# Nanobody variants against a Brachyspira sulfurtransferase

Target, a sulfurtransferase from Brachyspira: MLKSLNVQEAADLIKSGNDIKLLDVRSKMEVNMTGAIEGSILIDLNDPKAENLVNGLDKSEKYLLYCATGARSEALANYMDRNGFNEIYYLIYAGHSQLAMALAK

Starting nanobody, numbered sequentially rather than by an antibody scheme: EVQLVESGGGVVQPGGSLRLSCAASGFTGRFGVTYWYRQAAGIERELIASIIGQSLITYVDSVKGRFTISRDNSENTMYLQMNSLRAEDTGLYYCTAVVVDYDLGPDSEGKYWGQGTLVTVSS

All structures and binding effects were predicted by computation, and none was measured experimentally.

## The CDR loops and target Asn46, Glu51 and Ser97

The first mutant combined Ser55 to Asp with Asp107 to Ile, replacing binder residues that hydrogen-bonded to target Glu51 and Ser97, respectively. It was predicted to bind worse, and the starting design remained the parent sequence. No reliable pose was obtained, although repulsion between Asp55 and target Glu51, or loss of either hydrogen bond, could have contributed.

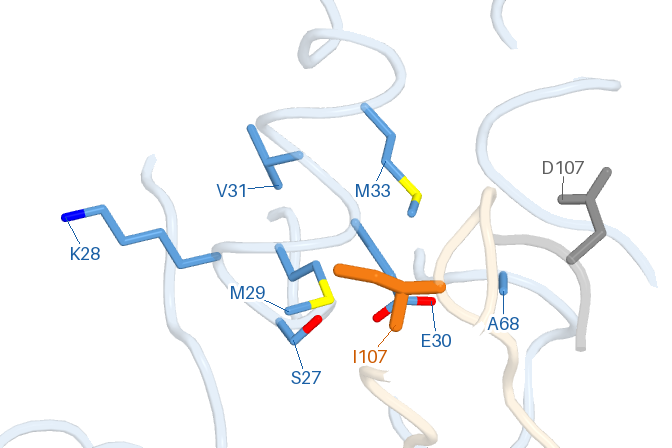
Asp107 to Ile, overlaid on the parent's pose near target Glu30 and Met33, with the old side chain gray, the new one orange and target residues blue. Throughout, dashed lines are the polar contacts of just the one model drawn; the text counts only contacts that most of the models share.

Leu56 to Met altered a CDR2 residue lying against target Glu51 and Tyr79. Predicted binding improved, and the edit was kept. Methionine retained both contacts and also reached target Ala50, Val54 and Leu76, suggesting that its longer, flexible side chain fitted this largely hydrophobic patch better than branched leucine.

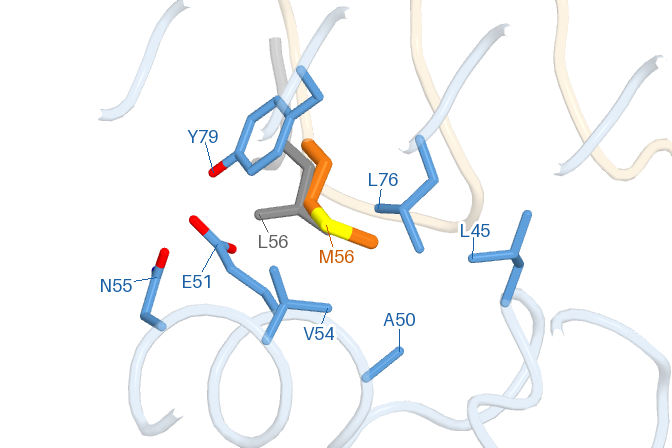
Leu56 to Met among target Ala50, Glu51, Val54, Leu76 and Tyr79.

Arg30 to Asn was paired with Ile52 to Val. Arg30 had grazed target Asn46, while Ile52 rested on target Leu45, Ala75 and Tyr79. The mutant was predicted to bind better and became the parent sequence. Asn30 settled against Asn46, and Val52 exchanged Tyr79 for target Leu76. Either smaller side chain may have allowed a closer fit.

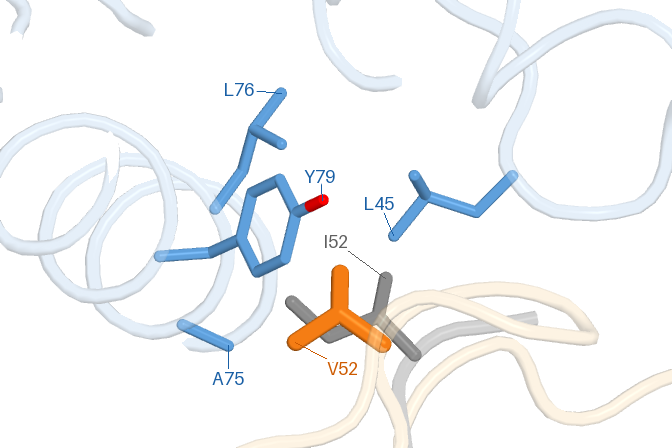
Ile52 to Val beside target Leu45, Ala75, Leu76 and Tyr79.

The next mutant carried Gln54 to Asn and Met56 to Leu. Gln54 had touched target Pro48 and hydrogen-bonded to the backbone of target Asn46; Met56 covered the hydrophobic patch. Predicted binding was reduced, and neither edit was retained. Asn54 kept the bond but lost Pro48, while Leu56 lost target Ala50, Val54 and Leu76. The earlier comparison at position 56 made leucine a likely contributor.

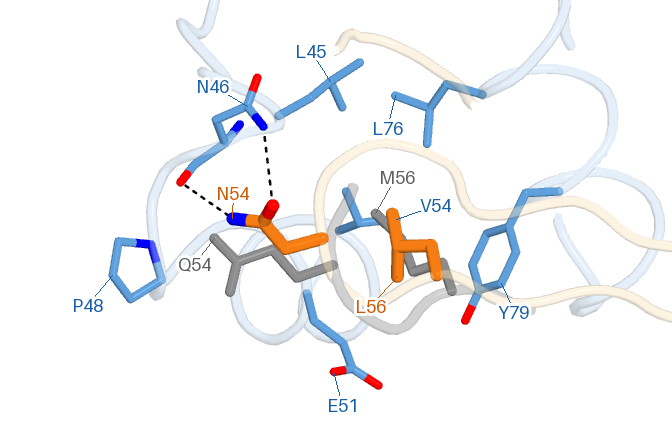
Met56 to Leu and Gln54 to Asn near target Asn46, Pro48, Glu51 and Tyr79.

Gly32 to Asp added a side chain where CDR1 had only brushed target Leu45. This mutant was predicted to bind better, and Asp32 was carried forward. It lay against target Leu45 and Arg72 and hydrogen-bonded to target Asn46, probably filling space that glycine had left empty.

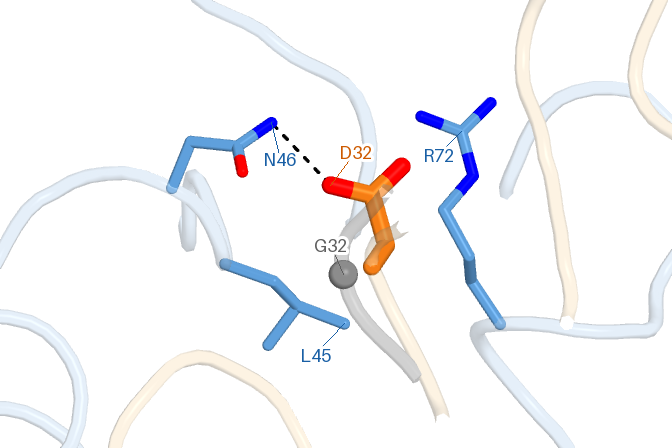
Gly32 to Asp with target Leu45, Asn46 and Arg72.

## Binder positions around target Arg82, Arg72 and Met29

Thr58 to Gln changed a CDR2 residue resting on target Arg82. Predicted binding was essentially unchanged, so threonine stayed. Glutamine kept that contact and added target Tyr79, but binder Val100 lost target Arg72, possibly offsetting the gain.

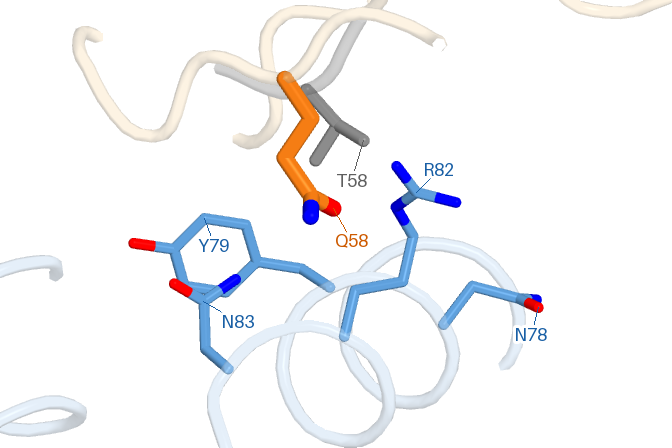
Thr58 to Gln near target Tyr79 and Arg82.

Phe31 to Tyr and Val98 to Tyr were made together, at a CDR1 residue that skimmed target Asn46 and a CDR3 residue seated on target Ala71. The pair was predicted to bind worse and was dropped. Tyr31 had no stable contact, while Tyr98 still met Ala71. Binder Asp32 lost its Asn46 hydrogen bond and its contact with target Arg72, and approached the like-charged target Asp44, a plausible source of the penalty.

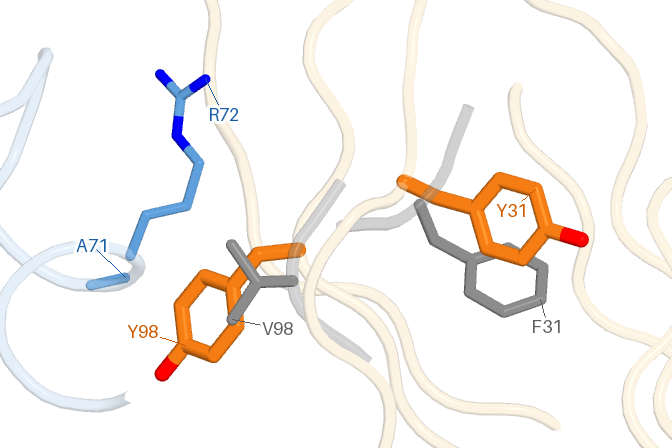
Val98 to Tyr and Phe31 to Tyr, with target Ala71 and Arg72.

Asp32 to Tyr replaced the residue that touched target Leu45 and Arg72 and bonded to target Asn46. Predicted binding was about the same, and the parent sequence kept aspartate. Tyrosine lay against the same residues without the hydrogen bond, and binder Val100 lost Arg72. Occupying this space therefore seemed more important than carrying a negative charge.

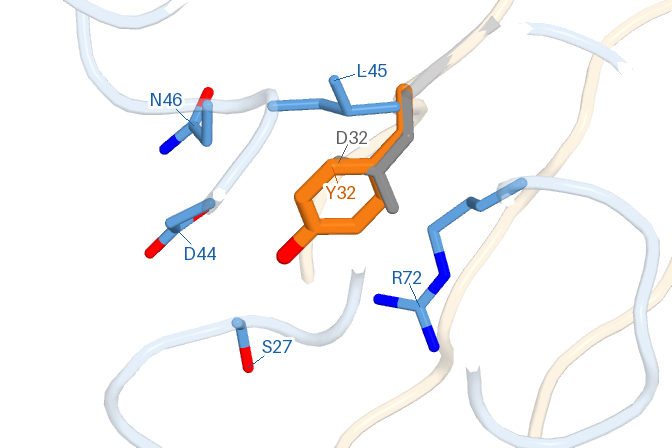
Asp32 to Tyr beside target Leu45, Asn46 and Arg72.

Asn30 to Asp and Tyr59 to Ala altered residues in light contact with target Asn46 and Arg82, respectively. Predicted binding was reduced, and both edits were discarded. Asp30 hydrogen-bonded to Asn46 but sat near target Glu30, and Ala59 made no lasting contact. Charge repulsion or removal of the aromatic ring may have outweighed the new bond.

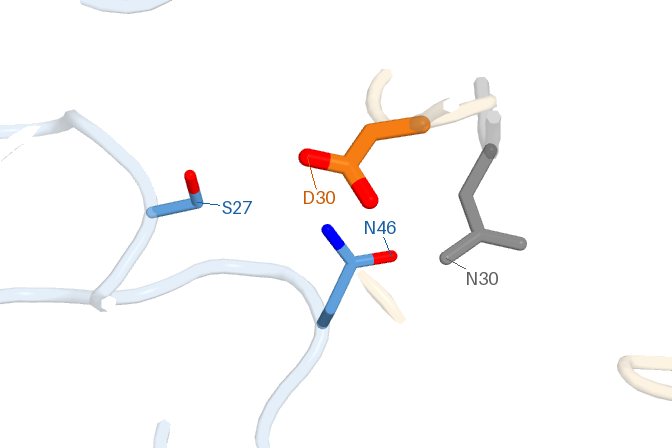
Asn30 to Asp with target Ser27 and Asn46.

Tyr102 to Phe removed the hydroxyl from a CDR3 residue lying on target Met29. With predicted binding practically unchanged, the edit was not adopted. Phe102 had no persistent contact, while binder Tyr59 gained a backbone hydrogen bond to target Arg82. The Met29 contact may have contributed little.

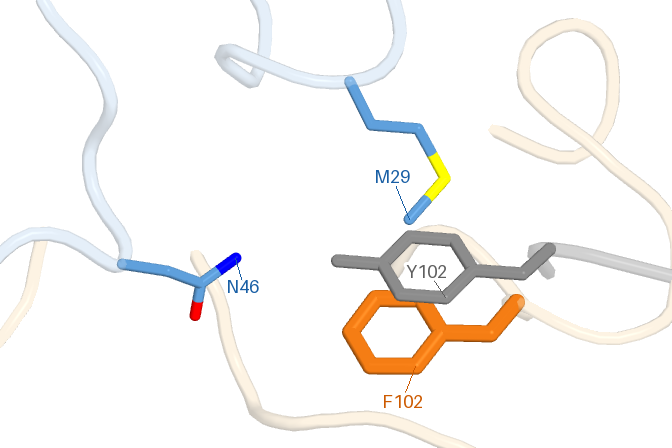
Tyr102 to Phe near target Met29 and Asn46.

## The CDR2 face and accompanying CDR1 and CDR3 positions

Ile57 to Trp enlarged a residue that only grazed target Tyr79. The mutant was predicted to bind worse and was set aside. Tryptophan engaged Tyr79 no more closely, and binder Asp32 lost its hydrogen bond to target Asn46 and its contact with target Arg72. The added bulk apparently offered no useful packing.

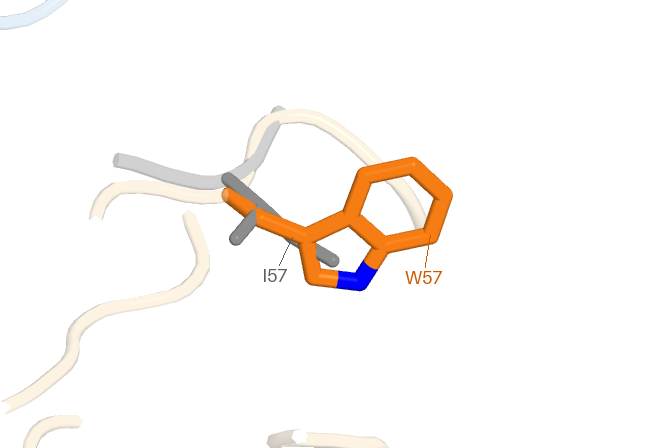
Ile57 to Trp, with no target residue close enough to draw.

Gly53 to Pro was combined with Val100 to Leu. Gly53 had lightly touched target Leu45, and Val100 rested on target Arg72. Predicted binding was greatly reduced, and the parent sequence stood. Pro53 met target Leu45 and Asn46, and Leu100 added target Glu30, but binder Val52 lost target Leu76. Hydrogen bonds from Ser55 to target Glu51 and from Glu109 to the target Gly70 backbone also disappeared. Proline may have distorted CDR2, although its effect was not isolated.

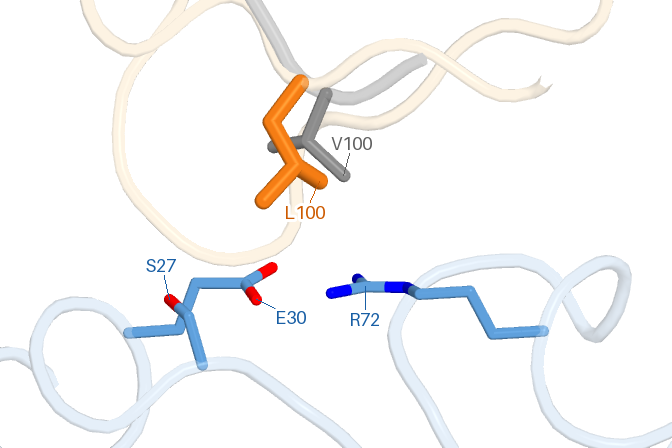
Val100 to Leu near target Ser27, Glu30 and Arg72.

Phe31 to Ile and Val99 to Ile involved peripheral residues: Phe31 brushed target Asn46, and Val99 had no consistent partner. Predicted binding improved, and both edits entered the parent sequence. Neither isoleucine touched the target steadily, so the contacts did not explain the gain.

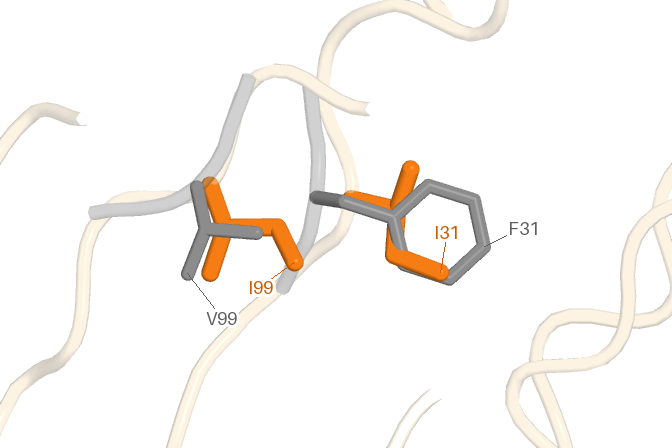
Phe31 to Ile and Val99 to Ile, with no target residue within drawing range.

Ser55 to Arg and Met56 to Ile replaced the hydrogen-bond partner of target Glu51 and its neighbor on the hydrophobic patch. The mutant was predicted to bind far worse and was rejected. Despite its opposite charge, Arg55 only skimmed Glu51, along with target Pro48. Ile56 kept just target Glu51 and Tyr79, and binder Val52 lost target Leu76. Both the missing bond and the thinner packing probably mattered.

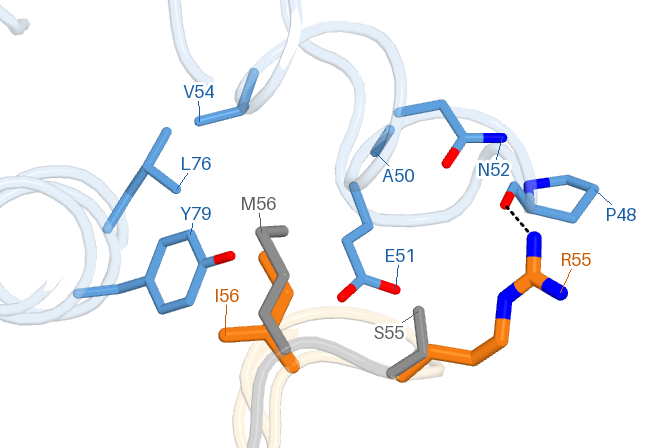
Met56 to Ile and Ser55 to Arg among target Pro48, Glu51, Leu76 and Tyr79.

Val52 to Tyr placed an aromatic ring where valine nestled against target Leu45, Ala75 and Leu76. Predicted binding fell sharply, and valine was retained. Tyrosine kept Ala75 and reached target Tyr79 but lost both leucines, suggesting that it was too large for the site.

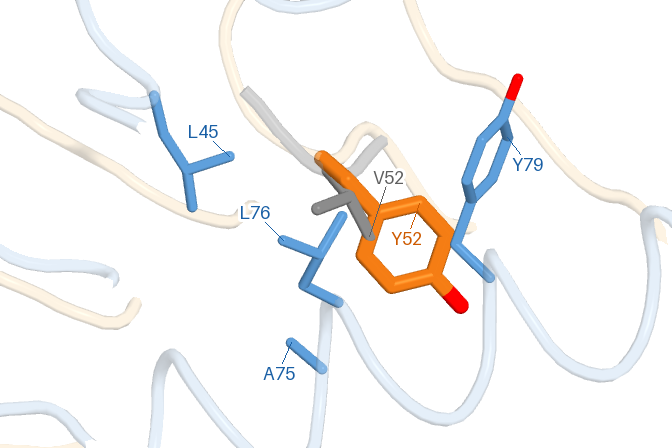
Val52 to Tyr beside target Leu45, Ala75, Leu76 and Tyr79.

Ile57 to Trp was tested again in the updated parent sequence, where Ile57 still grazed target Tyr79. Predicted binding was again reduced, and the edit was dropped. This time the contacts were unchanged, leaving the penalty unexplained and suggesting that the earlier disturbance of binder Asp32 was not its whole cause.

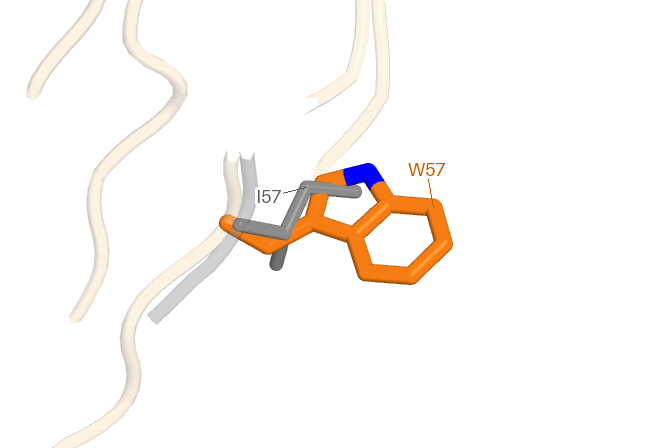
Ile57 to Trp, with no target residue near enough to be shown.

Gly53 to Gln altered, on its own, the glycine at the edge of target Leu45. The mutant was predicted to bind much worse and was not kept. Glutamine made only glancing contact with target Leu45 and Asn46, while binder Val52 lost target Leu76 and binder Met56 lost target Ala50. A side chain here appeared to unseat its neighbors.

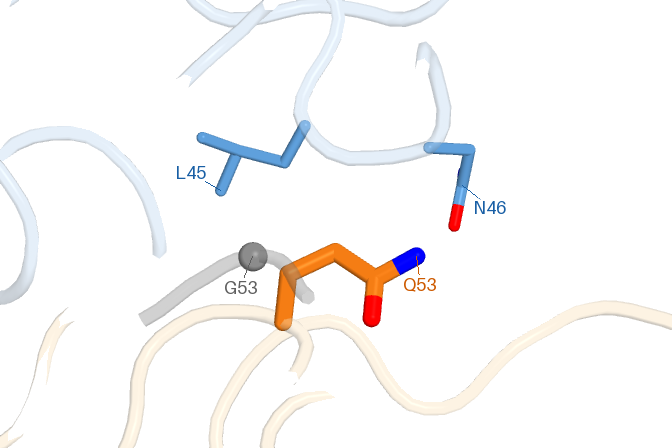
Gly53 to Gln with target Leu45 and Asn46.

Val52 to Leu and Val98 to Tyr enlarged the valine on target Leu45, Ala75 and Leu76 and the valine on target Ala71. Predicted binding was strongly reduced, so both valines stayed. Leu52 lost Leu45, and Tyr98 gained no partner. Binder Met56 lost Leu76, and binder Glu109 lost target Ala68 and its bond to the target Thr69 backbone. Extra bulk at either position may have shifted the interface.

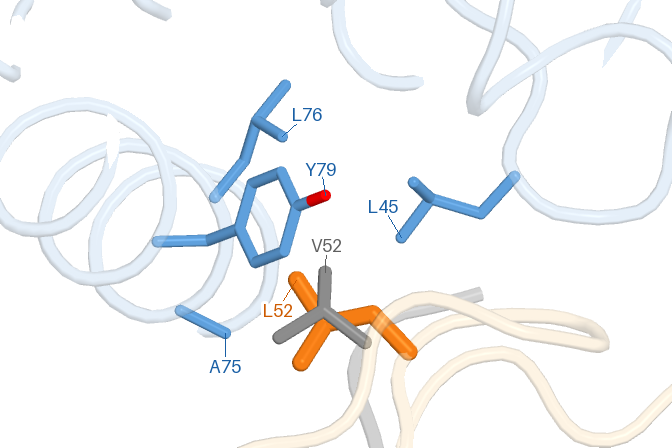
Val52 to Leu among target Leu45, Ala75, Leu76 and Tyr79.

Gly53 to Leu was paired with Thr58 to Tyr, at residues that brushed target Leu45 and leaned on target Arg82, respectively. This mutant was predicted to bind far worse and was discarded. Tyr58 kept Arg82, Leu53 met target Leu45, Ala50 and Glu51, and binder Gln54 and Ser55 gained backbone hydrogen bonds to Glu51. However, binder Met56 lost target Ala50 and Leu76, consistent with glycine being needed to seat the loop.

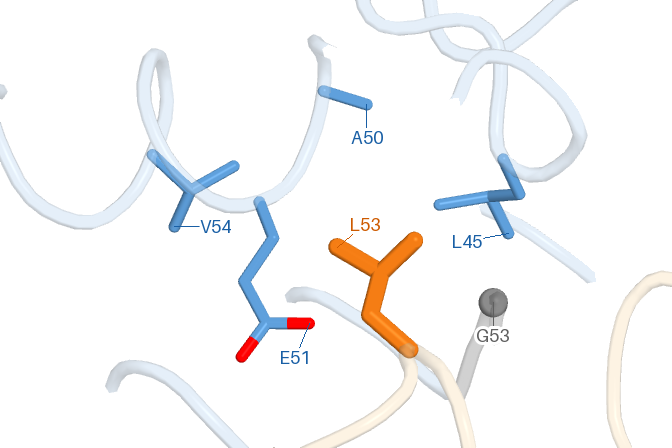
Gly53 to Leu near target Leu45, Ala50, Glu51 and Val54.

## The interface as a whole

The best design carried Arg30 to Asn, Phe31 to Ile, Gly32 to Asp, Ile52 to Val, Leu56 to Met and Val99 to Ile. It was predicted to bind far better than the start, with a confidently modelled interface.

Final sequence: EVQLVESGGGVVQPGGSLRLSCAASGFTGNIDVTYWYRQAAGIERELIASIVGQSMITYVDSVKGRFTISRDNSENTMYLQMNSLRAEDTGLYYCTAVIVDYDLGPDSEGKYWGQGTLVTVSS

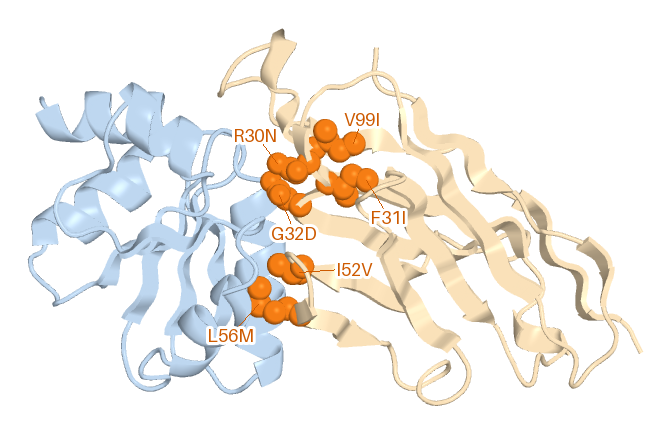
The final complex, with the target pale blue, the binder pale orange and side chains that differ from the start as orange spheres.

The predictions favored a closely fitted CDR2: compact Val52 on target Leu45, Ala75 and Leu76, glycine at 53, small polar Ser55 bonded to target Glu51, and flexible Met56 reaching target Ala50, Val54, Leu76 and Tyr79. In CDR1 they favored a side chain at 32 against target Leu45 and Arg72. Aspartate formed a salt bridge to Arg72 in the final model, although tyrosine had served about equally. Neutral Asn30, Ile31 and Ile99 were favored only as members of paired edits.

In CDR3, Val98 rested on target Ala71 and Pro106 on target Glu30 and Met33, while Glu109 hydrogen-bonded to the target loop at Thr69 and Gly70 and formed a salt bridge with Arg72. Pro106 and Glu109 were never varied, so their importance was inferred from contacts alone.

The predictions disfavored mutants with larger residues at binder positions 52 or 53, or tryptophan at 57. Paired edits also cautioned against tyrosine at 98, charged residues at 55, and acidic groups near the target's own. Added contacts did not improve predicted binding when the packing of Val52 or Met56 was lost in exchange.